# Side-chain swaps in a minibinder for a DUF885 domain-containing protein

The surface that this binder covers is built from helices and an adjoining loop, and it mixes hydrophobic side chains with polar and charged ones. It belongs to a DUF885 domain-containing protein from Pseudomonadota, and the sequence shown may be a single domain of that protein.

Target sequence: MNVEEVDRYVAWPGQVTAYMIGMVRIVELRDKAKSELGAKFSLPAFHDMVLSAGSVPLDVLGQLVDGWIAKEKAKA

The binder is an 88-residue helical minibinder that meets this surface mainly with its first and third helices.

Starting sequence: SAALVAEARNLALNASALVGMIVQDYAEELRSGNEELARHLREVQEAADELERLLNEPEIDEDALRRQRRVIRDLLREWRIALWRLNA

A model of the two together, with the target as the first chain:
């Protein structure tokens, strides 16, 4: 994938706003996790968790992320 | 069934949203020419687009939805492994 393809994926080109809202929500959840976990935050662990959630509605995904953050905070 | 269709719509939306987030999170890696990551992103997006196409058919082919759901889940599993290796 070249730079132009990356830029195309970052900018949703005049398409259904549902995809834009979904991406914004997942990015917000990532940023929340980064903020709350600080040094305990692992980007690949976050990606693994959200990719594993699959087909859940985004509000359910938000609840799953909150539970995941609590579990990660509890680790020594 | 209605549950299968709802699940498939969520999966298509979520897969595309995840592609967008991963492109953002790994923009520098993609700009440097990581072709394996680029391939994973294309495959997931193409599979999500196909699922959306199936969902927009006048008559829903539930067996096709189930097959495409499996395709996406397998691609996401491969993608998860690739992301772990990249960050090792």
């Amino acid at each position: 994938m070249n730079v132009e393809e990356v830029d195309r994926y970052v900018a949703w080109p005049g398409q259904v706003t549902a995809y834009m809202i979904g991406m914004v929500r997942i990015v917000e959840l990532r940023d929340k996790a980064k903020s709350e976990l600080g040094a305990k935050f692992s980007l690949p662990a976050f990606h693994d968790m959200v990719l594993s959630a699959g087909s859940v509605p985004l509000d359910v995904l938000g609840q799953l992320v909150d539970g995941w953050i609590a579990k990660e905070k509890a680790k020594a | 069934s209605a549950a299968l269709v709802a699940e498939a719509r969520n999966l298509a939306l979520n897969a595309s949203a995840l592609v967008g987030m991963i492109v953002q999170d790994y923009a520098e890696e993609l700009r440097s020419g990581n072709e394996e990551l680029a391939r994973h992103l294309r495959e997931v997006q193409e599979a999500a687009d196909e699922l959306e196409r199936l969902l927009n058919e006048p008559e829903i082919d539930e067996d096709a939805l189930r097959r495409q759901r499996r395709v996406i889940r397998d691609l996401l599993r491969e993608w998860r492994i690739a992301l772990w290796r990249l960050n090792a």

All structures and binding outcomes here come from computed models of the complex, and none is measured. Each variant is compared with the template, meaning the best design so far.

## Isoleucine 22 to glutamine

Ile22, in binder helix 1, rests against target His47. Here the swap to glutamine keeps predicted binding steady.

Gln22 still touches His47 and adds a hydrogen bond to it, while binder Leu13 loses contact with target Tyr19. The new bond may only repay the cost of taking an amide out of water. The swap is not kept.

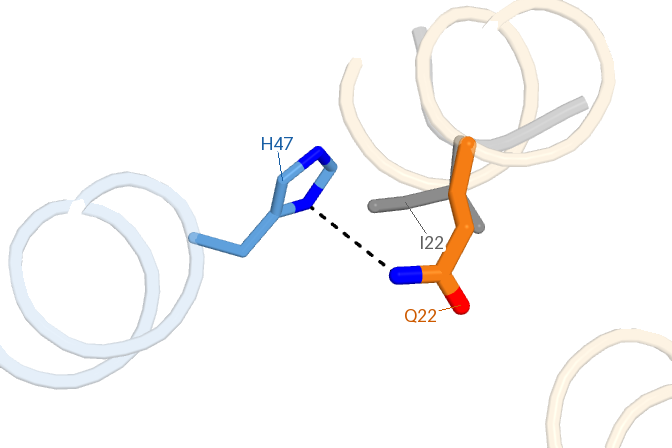
Isoleucine 22 to glutamine, with the old side chain in gray, the new one in orange and target His47 in blue. The close-ups each come from a single predicted structure, whose polar contacts are dashed; a bond that most other predictions lack is treated as absent in the text.

## Glutamate 35 to tyrosine and arginine 80 to leucine

Binder Glu35, in helix 2, has no steady target contact. Arg80, in helix 3, forms a salt bridge with target Asp48 and lies against Leu51 and Ser52. With tyrosine and leucine in their respective places, the predicted verdict is a loss.

The complex cannot be modelled with confidence. Removal of the salt bridge is a plausible cause, but the two swaps are not separated, and both are dropped.

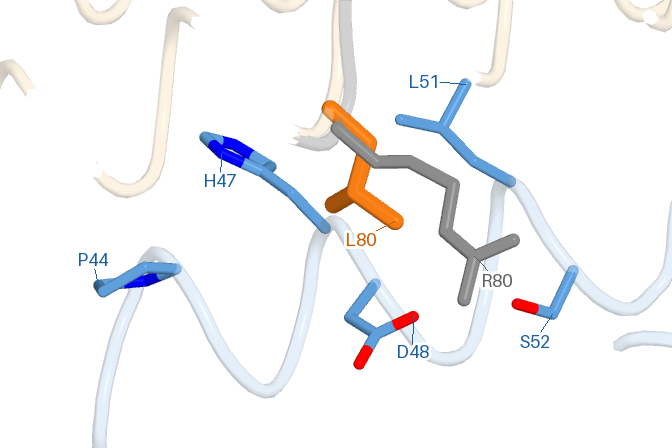
Arginine 80 to leucine, with target Pro44, His47, Asp48, Leu51 and Ser52.

## Leucine 30 to isoleucine

Leu30, in binder helix 1, touches target Met1. No effect on affinity is expected from the swap to isoleucine.

Ile30 touches target Val6 instead, and binder Gln45 gains a hydrogen bond to target Tyr9, while some packing on target Tyr19, Met23 and Asp48 disappears. These changes appear to cancel, and the template stands.

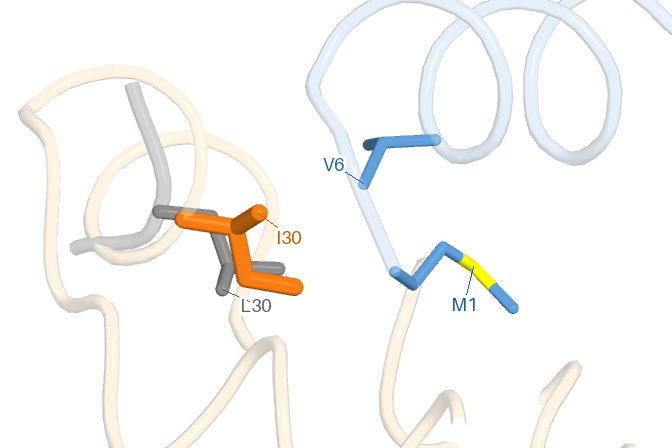
Leucine 30 to isoleucine, with target Met1 and Val6.

## Aspartate 25 to alanine

Asp25, in binder helix 1, makes a salt bridge with target Arg30 and a hydrogen bond to His47, and it sits against both and Leu43. In the prediction, the alanine variant seems to bind less strongly than the template.

No reliable binding arrangement emerges. A methyl group offers neither charge nor hydrogen bonding, which probably explains the loss. Aspartate stays.

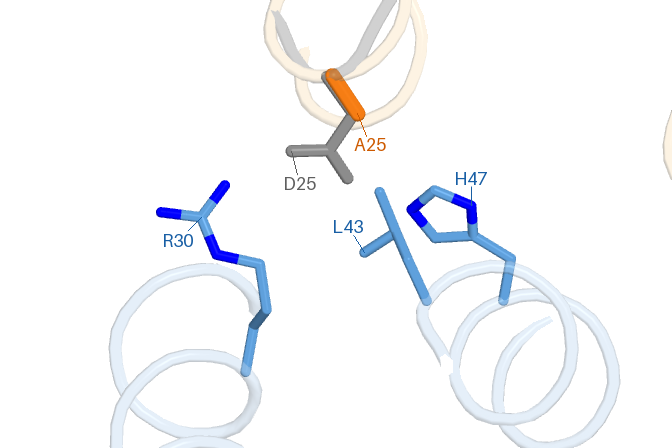
Aspartate 25 to alanine, with target Arg30, Leu43 and His47.

## Serine 32 to arginine

Ser32, in binder helix 1, makes no lasting contact with the target. With arginine there, predicted binding persists unchanged relative to the template.

Arg32 finds no steady partner either, so its length and charge presumably go unused. The swap is set aside.

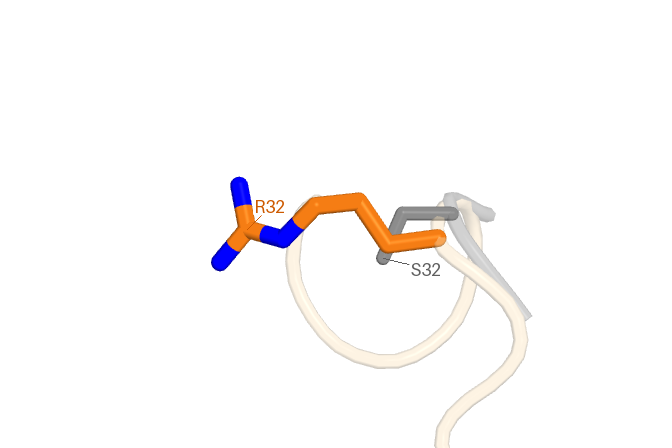
Serine 32 to arginine, with no target residue near enough to be drawn.

## Leucine 11 to glutamine

Leu11, in binder helix 1, lies against Ser55 in the target loop. Bearing glutamine instead, the binder is predicted to bind with about the same strength.

Gln11 preserves that contact, although binder Glu7 and Asn10 lose their hydrogen bonds to Ser55, and binder Leu13 leaves target Tyr19. The contacts do not explain why these losses cost so little. The template keeps leucine.

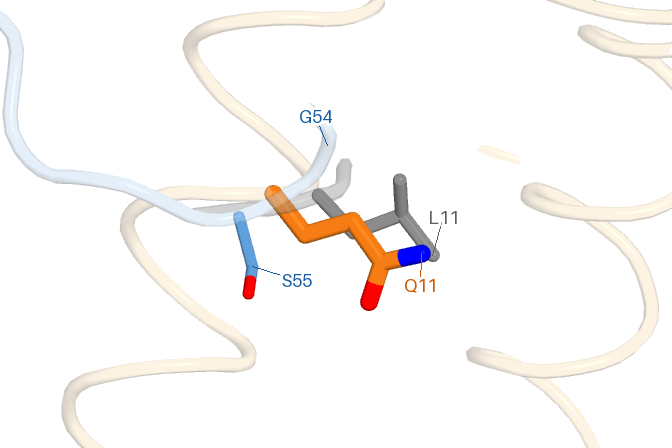
Leucine 11 to glutamine, with target Gly54 and Ser55.

## Glutamine 45 to asparagine

Gln45, in binder helix 2, only grazes target Tyr9. Here shortening it to asparagine keeps modelled binding steady.

Asn45 meets Tyr9 and forms hydrogen bonds to its backbone and to target Gln15, and binder Arg42 also reaches Tyr9. Polar groups can bond just as well to water, which may be why the added contacts bring no advantage. The swap is not adopted.

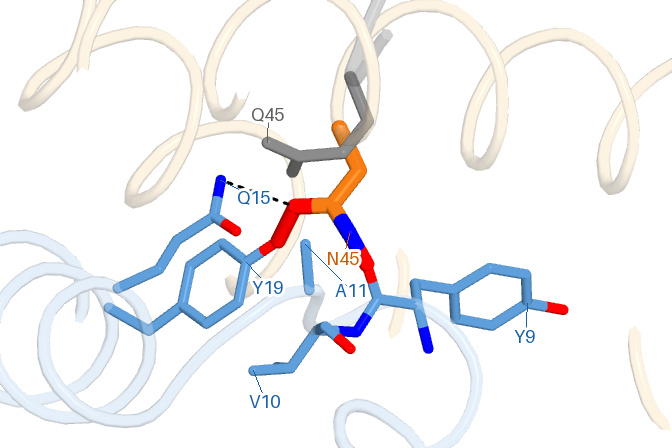
Glutamine 45 to asparagine, with target residues including Tyr9 and Gln15.

## Aspartate 25 to proline and leucine 30 to glutamine

In binder helix 1, Asp25 engages target Arg30, Leu43 and His47, while Leu30 touches target Met1. For proline and glutamine together, the computed verdict is a loss.

The binder's placement becomes uncertain. Proline removes the carboxylate and tends to break helices, making it the likelier cause, though neither swap is tested alone. Both are discarded.

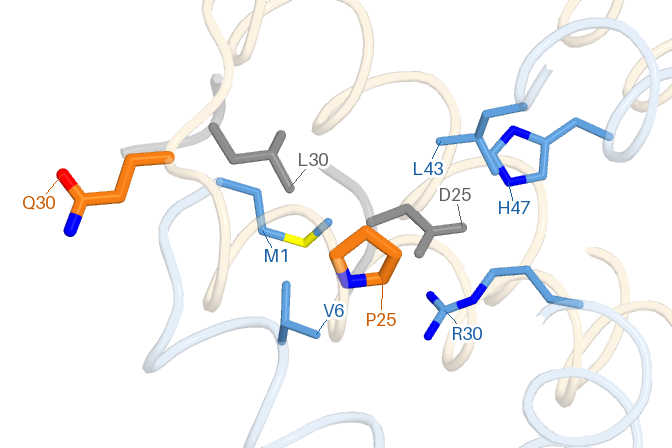
Aspartate 25 to proline and leucine 30 to glutamine, with target Met1, Val6, Arg30, Leu43 and His47.

## Aspartate 25 to glycine

Glycine removes the whole side chain with which binder Asp25 joins target Arg30 and His47. The expected effect on affinity is detrimental.

Again the model gives no dependable complex. Glycine may loosen the helix, but helix-friendly alanine also fares worse, so the missing carboxylate is the simplest explanation common to all three replacements. The template is unchanged.

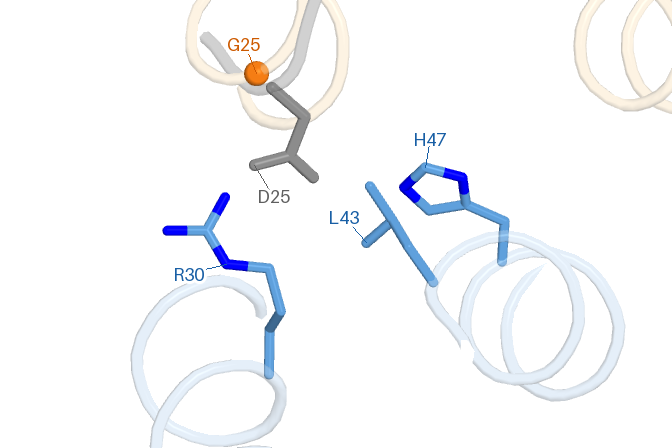
Aspartate 25 to glycine, with target Arg30, Leu43 and His47.

## Tryptophan 79 to leucine

Trp79, in binder helix 3, leans on target Leu51. The leucine variant appears, by computation, to bind far more strongly than the template.

Leu79 keeps that contact, and binder Ile22 now reaches Leu51 too. A reasonable inference is that the bulky indole ring crowds this spot, whereas leucine lets both helices settle around the target side chain. This variant becomes the template.

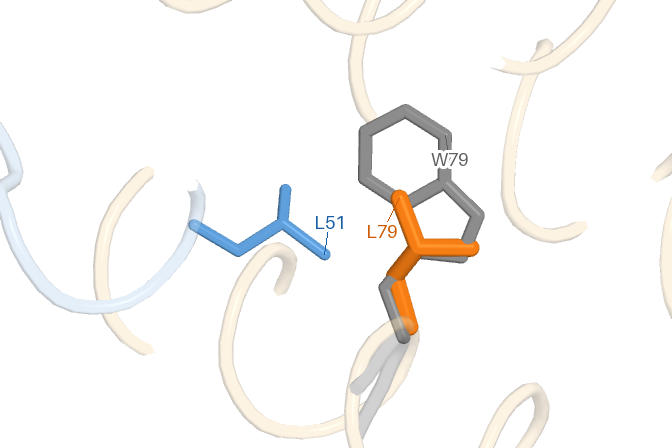
Tryptophan 79 to leucine, with target Leu51.

## Glycine 20 to valine

Gly20, in binder helix 1, lightly brushes target Tyr19 and Met23. With valine there, predicted binding deteriorates relative to the template.

Val20 presses on Met23, but binder Met21 loses target Val27, and binder Gln24 loses its hydrogen bond to target Arg30. The branched side chain probably props apart closely approaching helices. Glycine is retained.

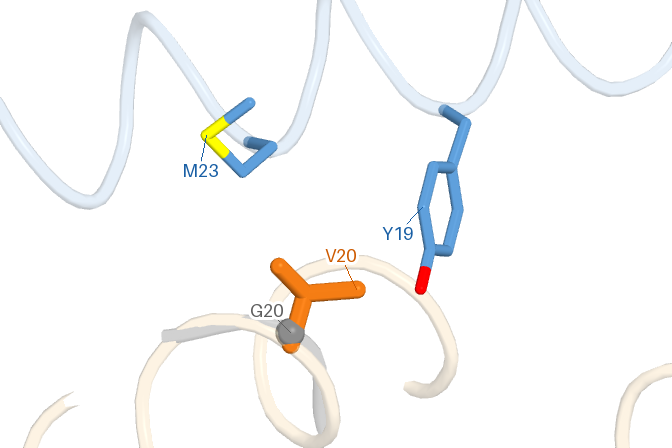
Glycine 20 to valine, with target Tyr19 and Met23.

## Leucine 18 to alanine

Leu18, in binder helix 1, sits on the hydrophobic patch of target Ile26, Val50 and Leu51. Bearing alanine instead, the binder is predicted to bind more strongly.

Ala18 scarcely reaches those residues, so the contacts alone do not explain the gain. Leucine may overfill the space, and alanine also favors helix formation. The swap joins Leu79 in the template.

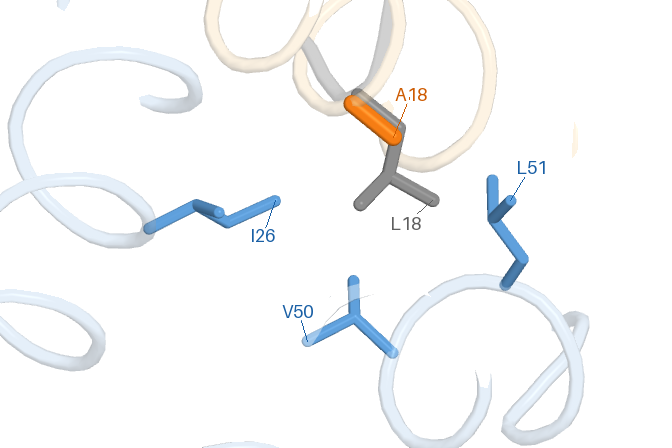
Leucine 18 to alanine, with target Ile26, Val50 and Leu51.

## Leucine 13 to arginine

In the current template, Leu13 of binder helix 1 touches target Ala18 and Leu58. Here arginine leaves predicted binding about level.

Arg13 touches only target Ala18 and makes no hydrogen bond to the target. Its hydrocarbon stem may partly stand in for leucine. The template stays as it is.

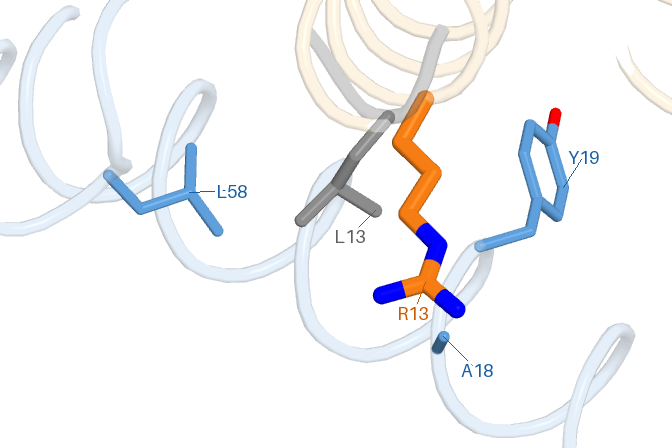
Leucine 13 to arginine, with target Ala18, Tyr19 and Leu58.

## Methionine 21 to isoleucine and leucine 76 to lysine

Met21, in binder helix 1, nestles among target Ile26, Val27, Arg30, Phe46 and His47. Binder Leu76, in helix 3, hardly reaches target Leu51. For isoleucine and lysine together, the predicted verdict is a loss.

Ile21 contacts target Met23, Ile26 and Val27 but not Arg30, Phe46 or His47. Lys76 lies against Leu51 and bonds to its backbone. Elsewhere, binder Tyr26 gains target Leu43, binder Glu7 loses its hydrogen bond to target Ser55, and binder Arg80 leaves target Ser52. Isoleucine may lack methionine's flexible reach, although lysine could share the blame. Neither is kept.

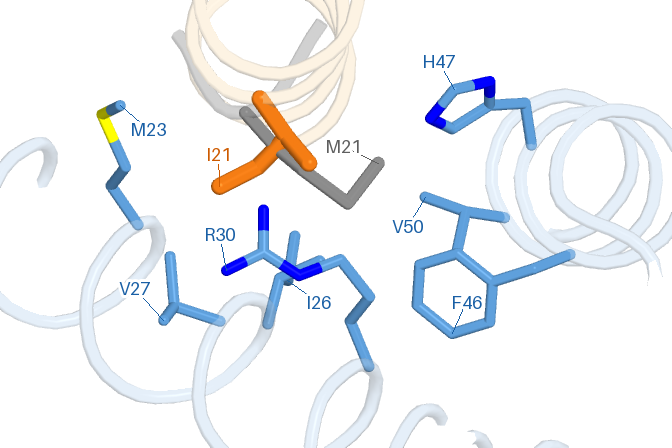
Methionine 21 to isoleucine, with target residues including Ile26, Val27, Arg30, Phe46 and His47.

## Glutamate 7 to glutamine and arginine 80 to leucine

Glu7, in binder helix 1, hydrogen-bonds to target Ser55, while binder Arg80 pairs with target Asp48 and touches Leu51 and Ser52. The computed effect of the two swaps on affinity is detrimental.

Gln7 touches Ser55 without the bond, and Leu80 meets target His47, Asp48 and Leu51 without a salt bridge. Among other shifts, binder Ile22 and Leu79 lose Leu51 as binder Leu76 gains it. Both variants containing Leu80 fare worse, which suggests that the salt bridge matters, but neither isolates it. The template stands.

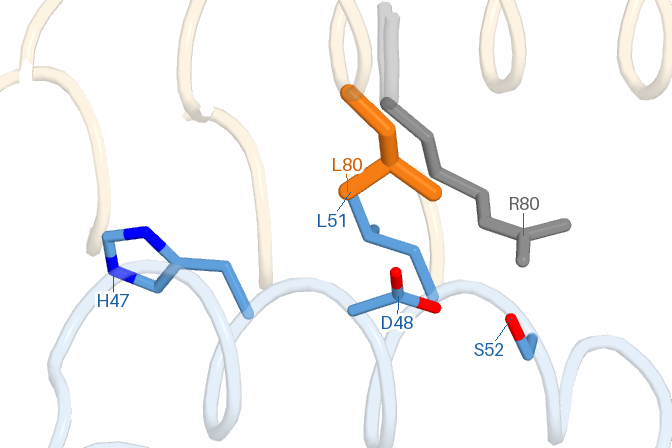
Arginine 80 to leucine, with target His47, Asp48, Leu51 and Ser52.

## Leucine 13 to arginine and glutamate 52 to alanine

Binder Leu13 contacts target Ala18 and Leu58, and Glu52, in binder helix 2, rests on target Gln15. The variant with arginine and alanine seems, in the model, to bind more strongly than the template.

Arg13 now lies against target Gly22 and Leu58 and hydrogen-bonds to the backbone of Val56, while Ala52 only skims Gln15. Since arginine alone is neutral, the gain comes from Ala52 or from the combination. Removing the glutamate may free the arginine to turn toward the target loop. Both swaps enter the template.

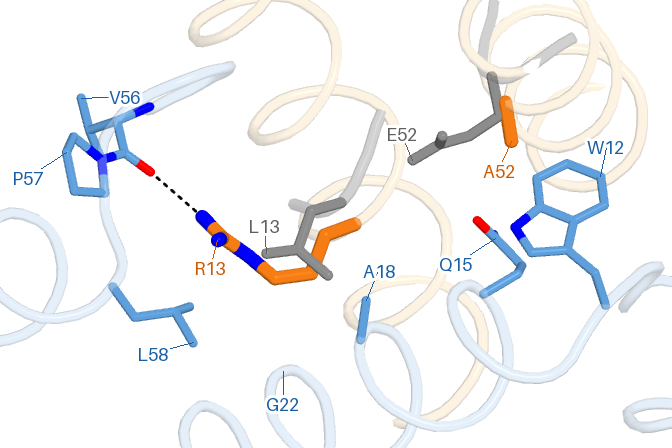
Leucine 13 to arginine and glutamate 52 to alanine, with target residues including Gln15, Gly22, Val56 and Leu58.

## Asparagine 10 to leucine

Asn10, in binder helix 1, touches target Ser55 and Val56 and hydrogen-bonds to the Ser55 backbone. With leucine there, predicted binding deteriorates relative to the template.

Leu10 adds contact with target Pro57 but cannot make the bond. Binder Glu7, Arg13 and Met21 also lose packing against target Ser55, Gly22 and Arg30, respectively. The loop backbone probably needs a polar partner more than extra hydrocarbon, and the swap is dropped.

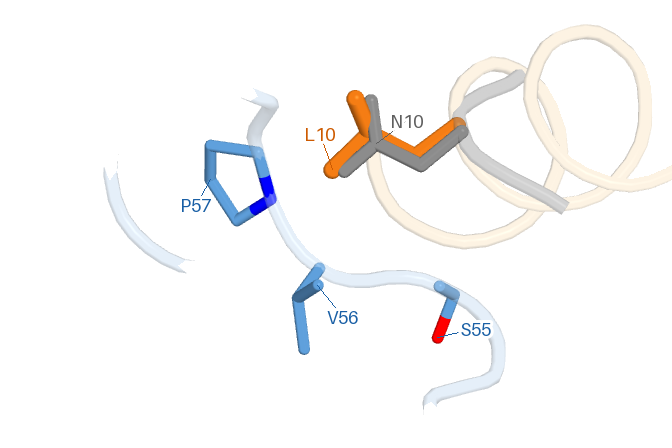
Asparagine 10 to leucine, with target Ser55, Val56 and Pro57.

## The resulting design and what this target favors

The best design combines leucine 13 to arginine, leucine 18 to alanine, glutamate 52 to alanine and tryptophan 79 to leucine. Its interface is modelled with confidence, and its predicted binding is far better than that of the start.

Final sequence: SAALVAEARNLARNASAAVGMIVQDYAEELRSGNEELARHLREVQEAADELARLLNEPEIDEDALRRQRRVIRDLLRELRIALWRLNA

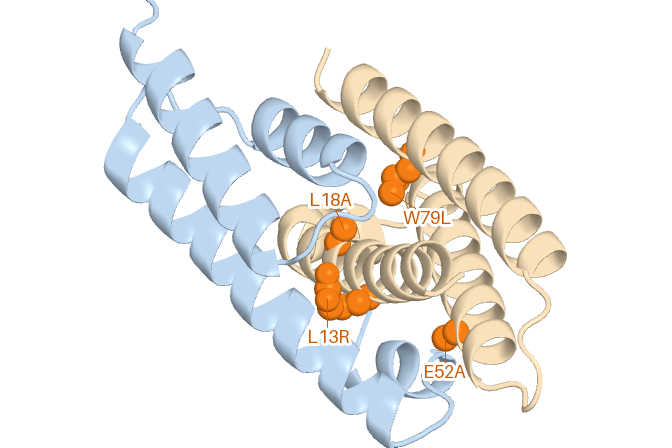
The final complex, with the target in pale blue, the binder in pale orange and the side chains that differ from the start as orange spheres.

The predictions favor a binder whose first helix carries most of the interface. Asp25 supplies a carboxylate for target Arg30 and His47, and the long, flexible Met21 reaches in beside target Ile26 and Phe46. Binder Glu7, Asn10, Arg13 and Asn14 offer hydrogen bonds to the target loop, with Arg13 favored only alongside Ala52. On helix 3, a medium-sized aliphatic residue at 79 suits target Leu51, and Arg80 complements target Asp48. The cases for Glu7, Met21 and Arg80 rest on paired swaps.

The predictions disfavor bulk where the fit appears close, preferring alanine at binder position 18, glycine at 20 and leucine over tryptophan at 79. They also argue against removing the carboxylate at 25 or trading the amide at 10 for a hydrophobic side chain.